# Nanobody design against a DUF6664 family protein from Eubacteriales

Target sequence (possibly one domain of the protein): MSYSKDSQDFVLNNLVKRVEELFGEIDSDIATNLLHSNEEYSKLYYRLIEIQQQYPAVQKAVDGEGGVSLNKDEHKALIEYLRVYEETDSMERLEAYFQGHADCMAYLKRISAL

Starting nanobody, numbered sequentially along the chain: QVQLVESGGGLVRPGGSLRLSCAASGSILHFAYVGWYRQAPGKQRELVARIYVTGSIEYADSVKGRFTISRDNAKNAVYLQMNSLKPEDTAVYYCNARRISRSRRRYWGQGTQVTVSS

The predicted pose of the binder on its target:
């Protein structure tokens, strides 16, 4: 199949759009699988929930529900929340990175390029 | 796209009961939480109840002991059983969810009216 430059841009844009439409599910699958299969991730994720339940002001802050004031203990809890959130995020990003490599390998095998 | 559809609202006398349902367009196991907010005329939207993917549950103080949130993973639905209803519970009730993901984006249903009056 031959393509002009505008046709190549159209094909690439359609592929990007398809991936973007699927990524919400891919992202959610990564986090859900980590929650089930990785004990450290699970402990961190449960800690995020625990902080929000123990400190309602932190929960309101992270949900974006209007202005909040934090006392000293609530501020320390928010800092812990942010640190734990960053760690779970890092683990999720690492898994997404490797999922991309695995998907590429599966595709190459399917088309017999390996 | 996440779609949330509420049902079960209506008119009820004080002391009565209603059961709200929220049906999700996909698996609720992919949500960090699913829950209910409500908004009375002229008031800000407020949290009523929330159930997390872990099974942990959270209630607003004003509804503790009267409302029960539950989920049915097979039907991809979350329910709010509302007992001992008071005129102060009159509001539009919205289903709300957030995915298990980096995104803090929240998804909302269209709302269902609950009216408690004599």
């Amino acid at each position: 199949m031959s393509y002009s430059k505008d046709s190549q841009d159209f094909v690439l844009n359609n592929l990007v759009k398809r991936v973007e439409e699927l990524f919400g599910e891919i992202d959610s699958d990564i986090a859900t699988n980590l929650l089930h299969s990785n004990e450290e991730y699970s402990k961190l994720y449960y800690r995020l929930i625990e902080i929000q339940q123990q400190y309602p002001a932190v929960q309101k802050a992270v949900d974006g529900e209007g202005g909040v004031s934090l006392n000293k203990d609530e501020h320390k809890a928010l800092i812990e929340y942010l640190r734990v959130y960053e760690e779970t995020d890092s683990m999720e990003r690492l898994e997404a990175y490797f999922q991309g490599h695995a998907d590429c390998m599966a595709y190459l095998k399917r088309i017999s390029a390996l | 796209q996440v779609q949330l559809v509420e049902s079960g609202g209506g008119l009820v006398r004080p002391g009565g009961s209603l059961r709200l349902s929220c049906a999700a367009s996909g698996s609720i196991l992919h949500f960090a939480y699913v829950g209910w907010y409500r908004q009375a005329p002229g008031k800000q939207r407020e949290l009523v109840a929330r159930i997390y993917v872990t099974g942990s549950i959270e209630y607003a103080d004003s509804v503790k002991g009267r409302f029960t949130i539950s989920r049915d993973n097979a039907k991809n639905a979350v329910y709010l059983q509302m007992n001992s209803l008071k005129p102060e519970d009159t509001a539009v009730y919205y289903c709300n969810a957030r995915r298990i993901s980096r995104s803090r984006r929240r998804y909302w249903g269209q709302g269902t009216q609950v009216t408690v009056s004599s």

All structures and binding changes described here were predicted by computation, not observed in experiments.

## CDR3 and its neighboring loops

Round 1 tested S101->R in CDR3, where the serine only grazed the target's D27, Y85 and E92. What happened to predicted binding was that it went down. The complex could not be modelled reliably, so the contacts offered no explanation, although the nearby acids might have seemed to suit an arginine. The mutation was dropped.

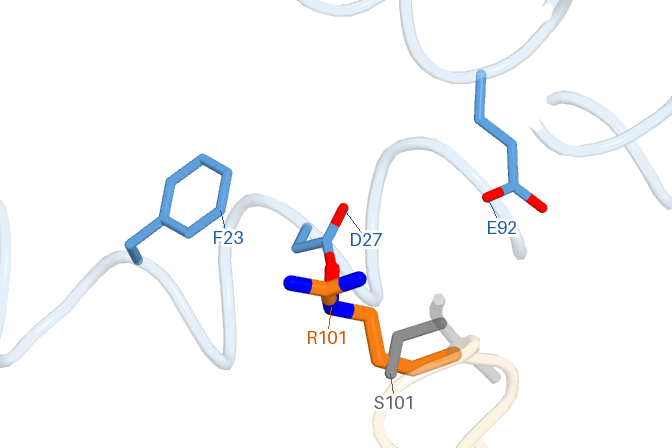
S101->R near the target's F23, D27 and E92, with the old side chain in gray, the new one in orange and target residues in blue. The close-ups each come from a single predicted structure, whose polar contacts are dashed; the discussion ignores those that don't recur across predictions.

Round 2 tried R106->Y. This CDR3 arginine lay against the target's D63, hydrogen-bonded to its backbone and formed a salt bridge with the target's E65. With tyrosine included, the binder was predicted to underperform the starting design. No dependable binding arrangement emerged, and the arginine was retained. Removing a positive charge beside an acidic patch was a plausible cause.

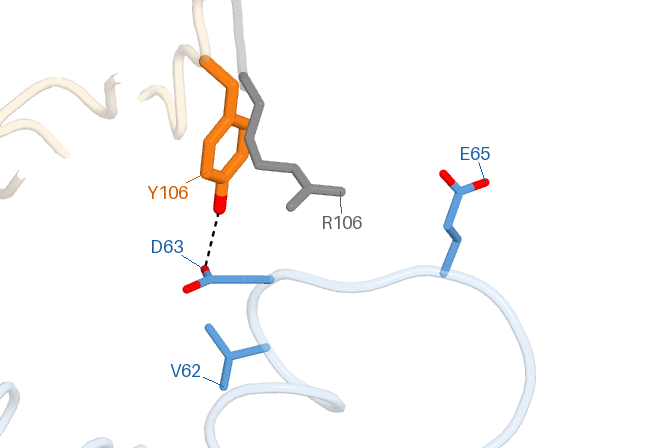
R106->Y beside the target's V62, D63 and E65.

Round 3 combined Y33->S/S56->P. Y33 in CDR1 brushed the target's D63, and S56 in CDR2 brushed the target's Q53. The pair was an affinity-reducing change in the model and was discarded. The binder's placement became uncertain. Losing an aromatic ring or constraining the backbone with proline could each have disturbed a loop, but their effects could not be separated.

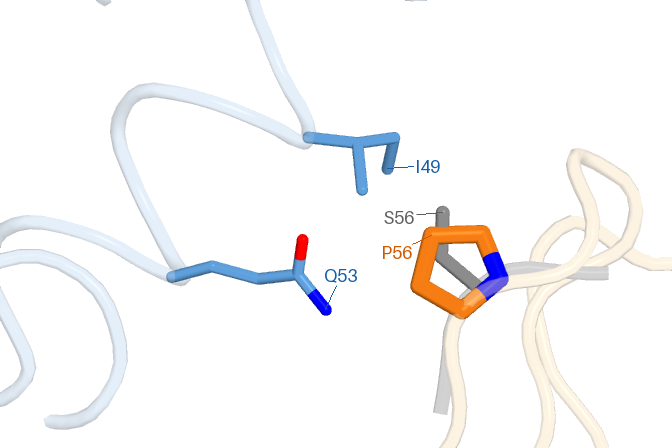
S56->P near the target's I49 and Q53.

Round 4 made R98->D/R99->Y in CDR3. R98 had marginal contact with the target's Y45, while R99 hydrogen-bonded to the backbone of the target's G24 and formed a salt bridge with its E25. Predicted binding afterward was essentially unchanged, and neither mutation was kept. D98 found no stable partner, and Y99 rested against the target's G24. The salt bridge therefore looked dispensable, unless rearrangements elsewhere had compensated for it.

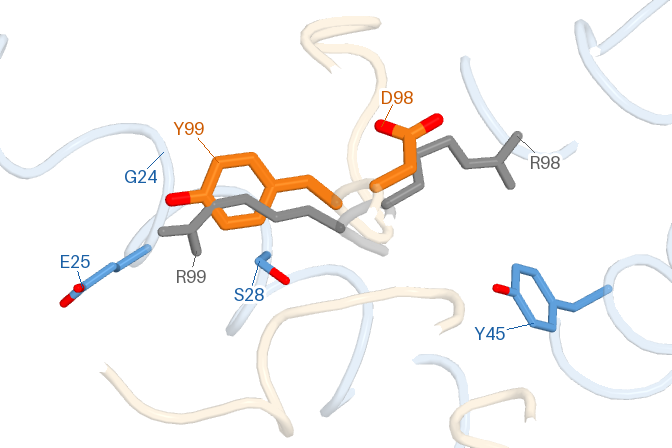
R98->D/R99->Y with the target's G24, E25, S28 and Y45.

## The target's Y45 to Q53 helix and the D63 patch

Round 5 tested A32->T in CDR1, where the alanine only just reached the target's Y45. With this applied, binding was expected to be maintained. The threonine hydrogen-bonded to the target's Y45 and sat against both that ring and I49, while the binder's T54 lost contact with the target's I49. The gains and loss may have balanced out, and alanine stayed.

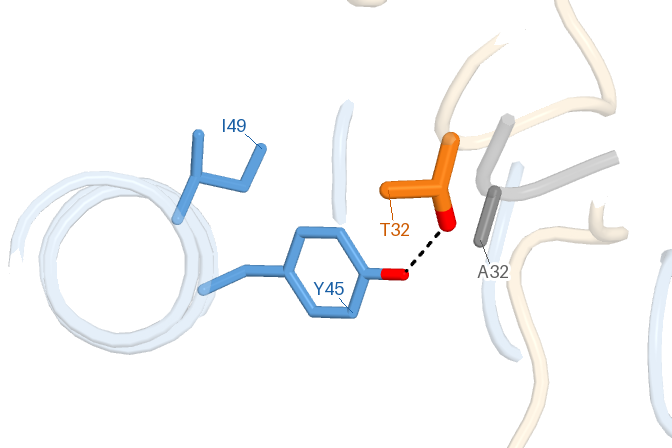
A32->T next to the target's Y45 and I49.

Round 6 introduced E58->T in CDR2. The glutamate had only faint contact with the target's Q52, Q53 and Q59. The predicted effect was favorable for binding, making this the best design so far. T58 hydrogen-bonded to the target's Q53, and the binder's R102 gained a hydrogen bond to the target's Y85. A short hydroxyl side chain probably suited the glutamine's amide better than a long, flexible acid, and removing a negative charge may also have helped against this acidic target.

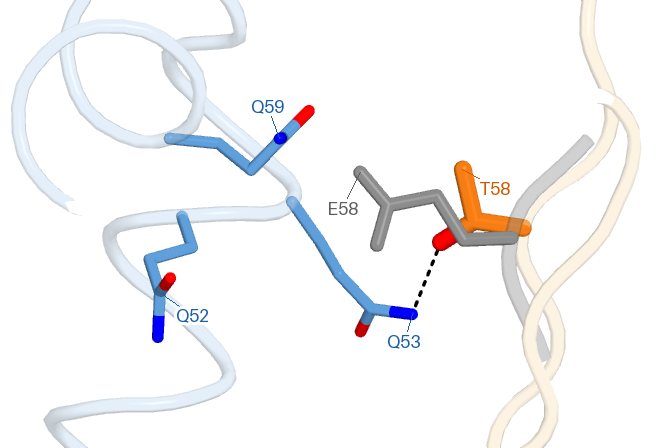
E58->T among the target's Q52, Q53 and Q59.

Round 7 tried A32->F, again replacing the alanine at the edge of the target's Y45. Predicted binding stayed put, and the mutation was not adopted. The phenyl ring lay against the target's Y45 and I49, and the binder's I100 gained a backbone hydrogen bond to that tyrosine. As with threonine, there seemed to be room for more contact but little reward for it.

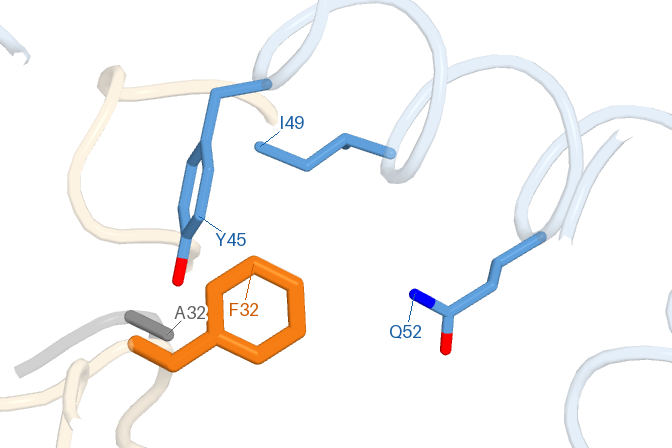
A32->F beside the target's Y45, I49 and Q52.

Round 8 tested R98->F, at the CDR3 arginine that skimmed the target's Y45. With phenylalanine included, the binder was predicted to fall far short of the best design so far. No reliable complex was obtained, and the mutation was rejected. Aspartate had been tolerated here in round 4, albeit with a second mutation, so loss of charge was an unlikely sole explanation. A rigid, hydrophobic ring may have distorted the base of the loop.

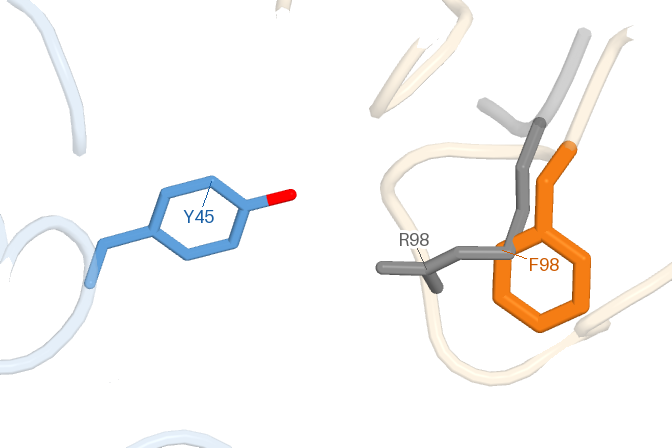
R98->F near the target's Y45.

Round 9 made Y33->K, replacing the CDR1 tyrosine that lightly touched the target's D63. The model rated it an affinity-reducing change, so tyrosine stayed. The lysine formed a salt bridge with the target's D63, as did the binder's R98. However, the binder's R106 lost its bridge to the target's E65, and R102 came away from the target's Y85. Taken with round 3, this suggested that the tyrosine might support the surrounding loops in a way that a new charge pair could not replace.

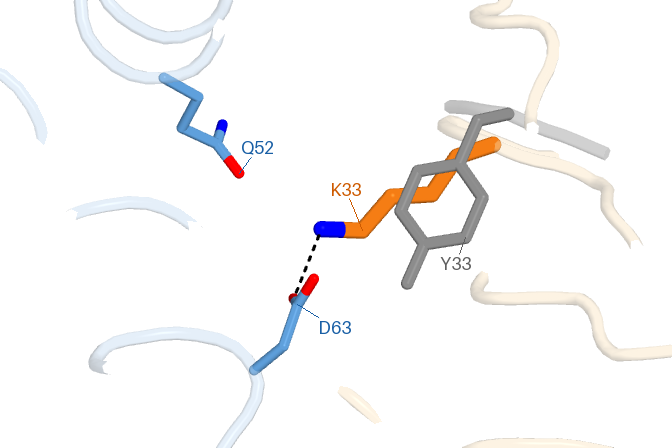
Y33->K with the target's Q52 and D63.

## CDR2 and CDR3 across the helical face

Round 10 paired Y52->W/S103->R. Y52 in CDR2 rested on the target's I49 and Q53, while S103 in CDR3 scarcely reached the target's D27. Predicted binding improved, and both mutations entered the best design so far. W52 covered the target's I49 and Q52. R103 formed salt bridges with the target's D27, D89 and E92, while the binder's R102 gave up its bridge to D89. A broader ring against the helix and a positive charge in an acidic cluster were both plausible benefits, but neither was tested alone.

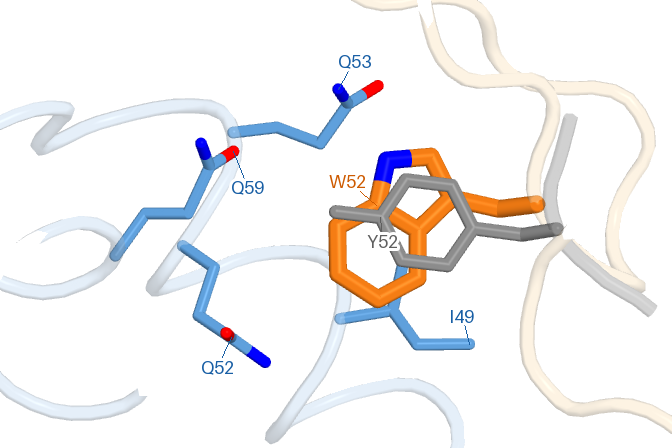
Y52->W against the target's I49, Q52, Q53 and Q59.

Round 11 tested R99->S/R106->E in CDR3. R99 formed a salt bridge with the target's E25 and touched its S28, while R106 lay along the target's D63 and hydrogen-bonded to its backbone. With both applied, binding was expected to be greatly reduced, and the pair was dropped. S99 kept only glancing contacts, E106 had no consistent partner, and the framework residue Y37 lost its hold on the target's D63 and E65. Repulsion between E106 and those acids would fit round 2, though the serine could have contributed.

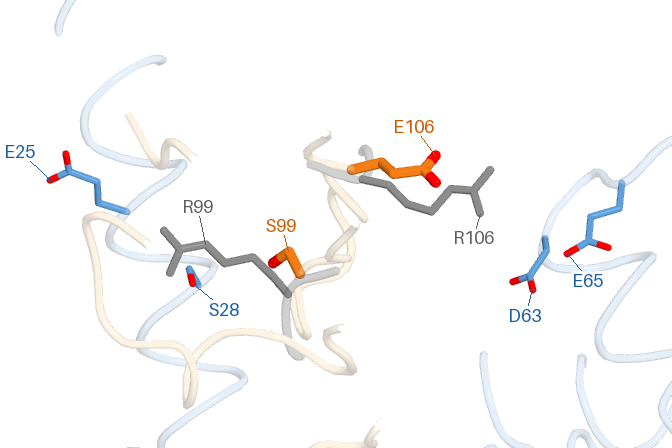
R99->S/R106->E with the target's E25, S28, D63 and E65.

Round 12 introduced T54->D in CDR2, where the threonine sat against the target's Y46. The computed effect was favorable, and the variant became the best design so far. D54 touched both Y46 and I49 on the target. Farther away, the binder's L29 gained a backbone hydrogen bond to the target's H36, and R104 shifted from the target's D27 to its G24 and E25. The aspartate made no salt bridge, so its contacts did not readily explain the gain. It may have altered how the loop sat on the helix.

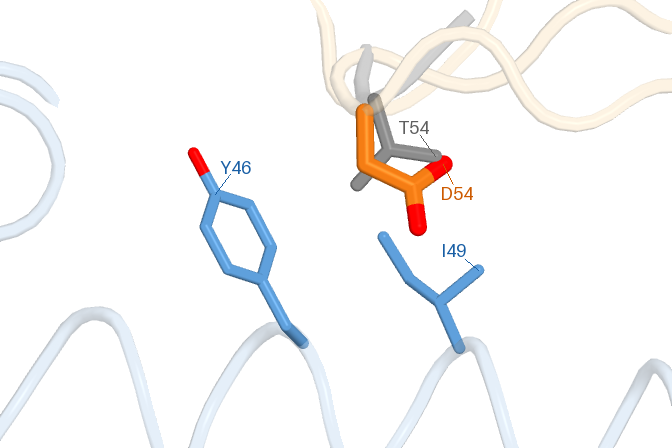
T54->D beside the target's Y46 and I49.

## CDR1 and CDR3 around the target's Y45, Y85 and E25

Round 13 combined A32->M/R102->P. A32 in CDR1 now touched the target's Y45, and R102 in CDR3 leaned on the target's Y85. Predicted binding went down, and the pair was set aside. Both new residues kept those partners, but the binder's S101 and R103 lost their polar links to the target's D27, and L29 lost its bond to the target's H36. Proline may have reshaped CDR3, although this round alone could not assign the loss to either mutation.

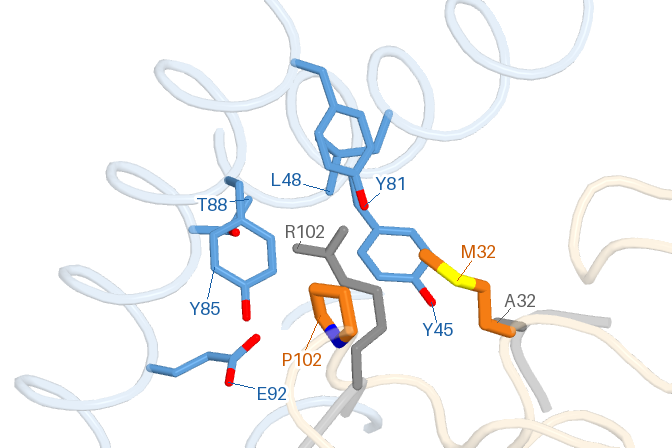
A32->M/R102->P with the target's Y45, Y81, Y85 and E92.

Round 14 tried A32->M/I57->T. A32 contacted the target's Y45, and I57 in CDR2 hydrogen-bonded through its backbone to the target's Q53. With both included, the binder was predicted to track the best design so far closely, and neither was kept. M32 stayed on the target's Y45, and T57 preserved the hydrogen bond, as was reasonable for a bond that did not use the side chain. The binder's R103 lost its bridges to the target's D27 and D89 without an evident net cost.

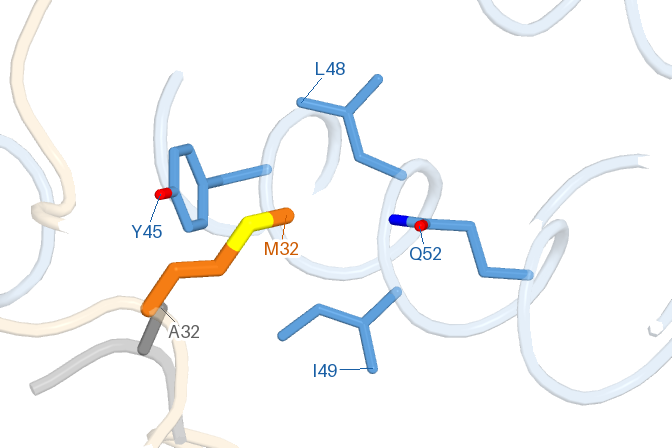
A32->M, as paired with I57->T, near the target's Y45, L48, I49 and Q52.

Round 15 tested L29->S in CDR1, where the leucine's backbone hydrogen-bonded to the target's H36. This was an affinity-neutral change in the model, and leucine remained. The serine made only slight contact with that histidine, and the binder's R104 let go of the target's G24 and E25. These contacts had appeared with T54->D, but now seemed unlikely to account for its benefit.

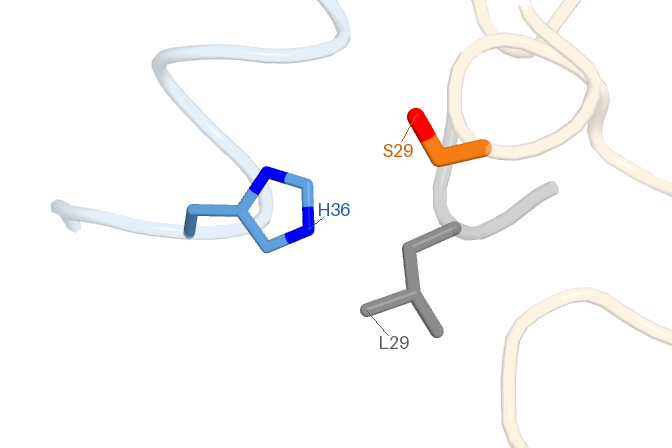
L29->S near the target's H36.

Round 16 made R104->K in CDR3. The arginine lay against the target's G24, hydrogen-bonded to its backbone and paired with the target's E25. Predicted binding afterward was about the same, so the mutation was not carried forward. Lysine kept the positive charge but merely grazed the target's G24, with no salt bridge. The arginine's specific contacts probably contributed little.

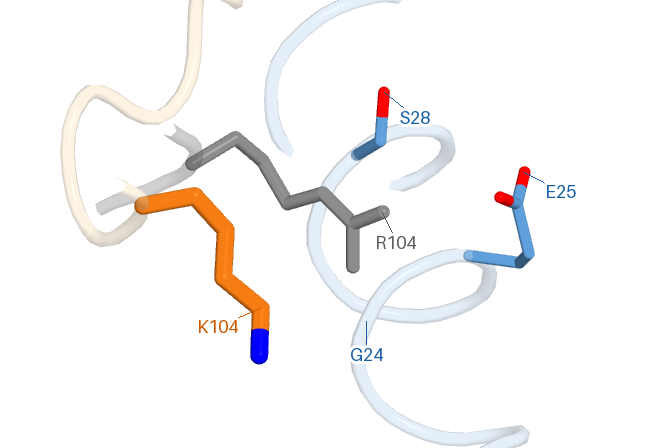
R104->K with the target's G24, E25 and S28.

Round 17 tested A32->M alone, replacing the alanine against the target's Y45. With it applied, binding was expected to hold steady, and alanine was retained. Methionine touched the same tyrosine, reinforcing the impression that this site was indifferent to added bulk. The result also pointed to R102->P as the likely cause of the decline in round 13, through either backbone restriction or loss of the arginine.

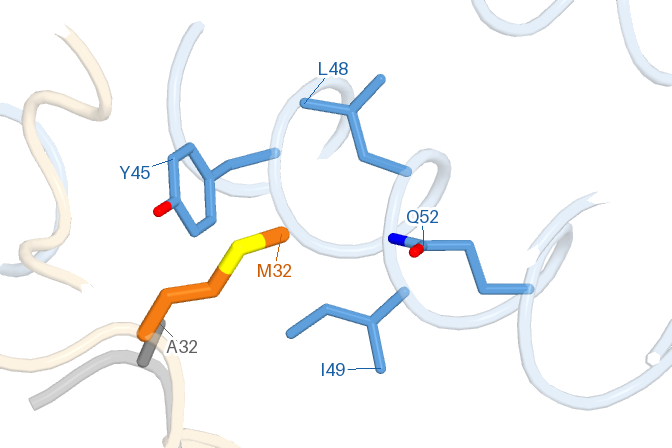
A32->M alone beside the target's Y45, L48, I49 and Q52.

Round 18 tried R99->N, at the CDR3 arginine that formed a salt bridge with the target's E25. The predicted effect was neutral, and the mutation was not kept. Asparagine touched and hydrogen-bonded to the target's S28, while the binder's H30 gained contacts with the target's S28 and D29. Neutral polar contacts apparently could stand in for the charge pair. This agreed with round 4 and made R106->E the stronger suspect in round 11.

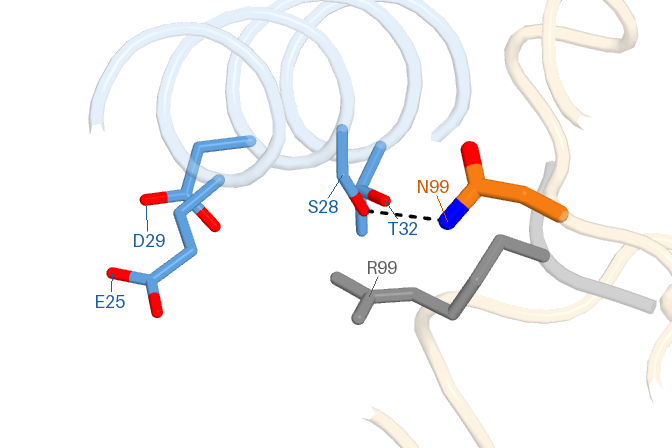
R99->N among the target's E25, S28, D29 and T32.

## The resulting complex

The best design overall came from round 12 and carried Y52->W/T54->D/E58->T/S103->R. It was predicted to bind far better than the starting nanobody, with moderate confidence in the modelled interface.

Final sequence: QVQLVESGGGLVRPGGSLRLSCAASGSILHFAYVGWYRQAPGKQRELVARIWVDGSITYADSVKGRFTISRDNAKNAVYLQMNSLKPEDTAVYYCNARRISRRRRRYWGQGTQVTVSS

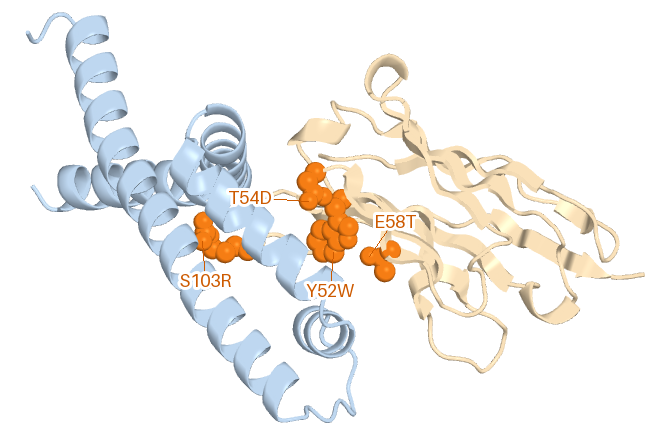
The whole final complex, with the target in pale blue, the binder in pale orange and side chains that differ from the start as orange spheres.

## What the target wants from a binder

The predictions favored a close fit between CDR2 and the target's helix from Y46 to Q53. That meant a large aromatic at binder position 52 over the target's I49 and Q52, aspartate at 54 beside its Y46, and a short hydroxyl side chain at 58. The binder's S56, T58 and the backbone of I57 all hydrogen-bonded to the target's Q53. The binder's V53 and I100, neither of them varied, supplied hydrophobic contact with the target's L35, and I100 also reached its A31, T32 and Y45.

Positive charge was favored at particular places. The binder's R103 faced the target's D27, D89 and E92, though its benefit was never separated from that of W52. R50 paired with the target's D63, and R102 rested on the target's Y85. Arginine also appeared preferable at binder position 106, despite having no steady contact in the final model. Binder positions 29, 32, 57, 99 and 104 tolerated substitution without a predicted gain.

The predictions argued against phenylalanine at binder position 98, arginine at 101, replacing Y33 or R106, and probably proline at 102. An extra salt bridge or a larger side chain was not enough in itself to improve predicted binding.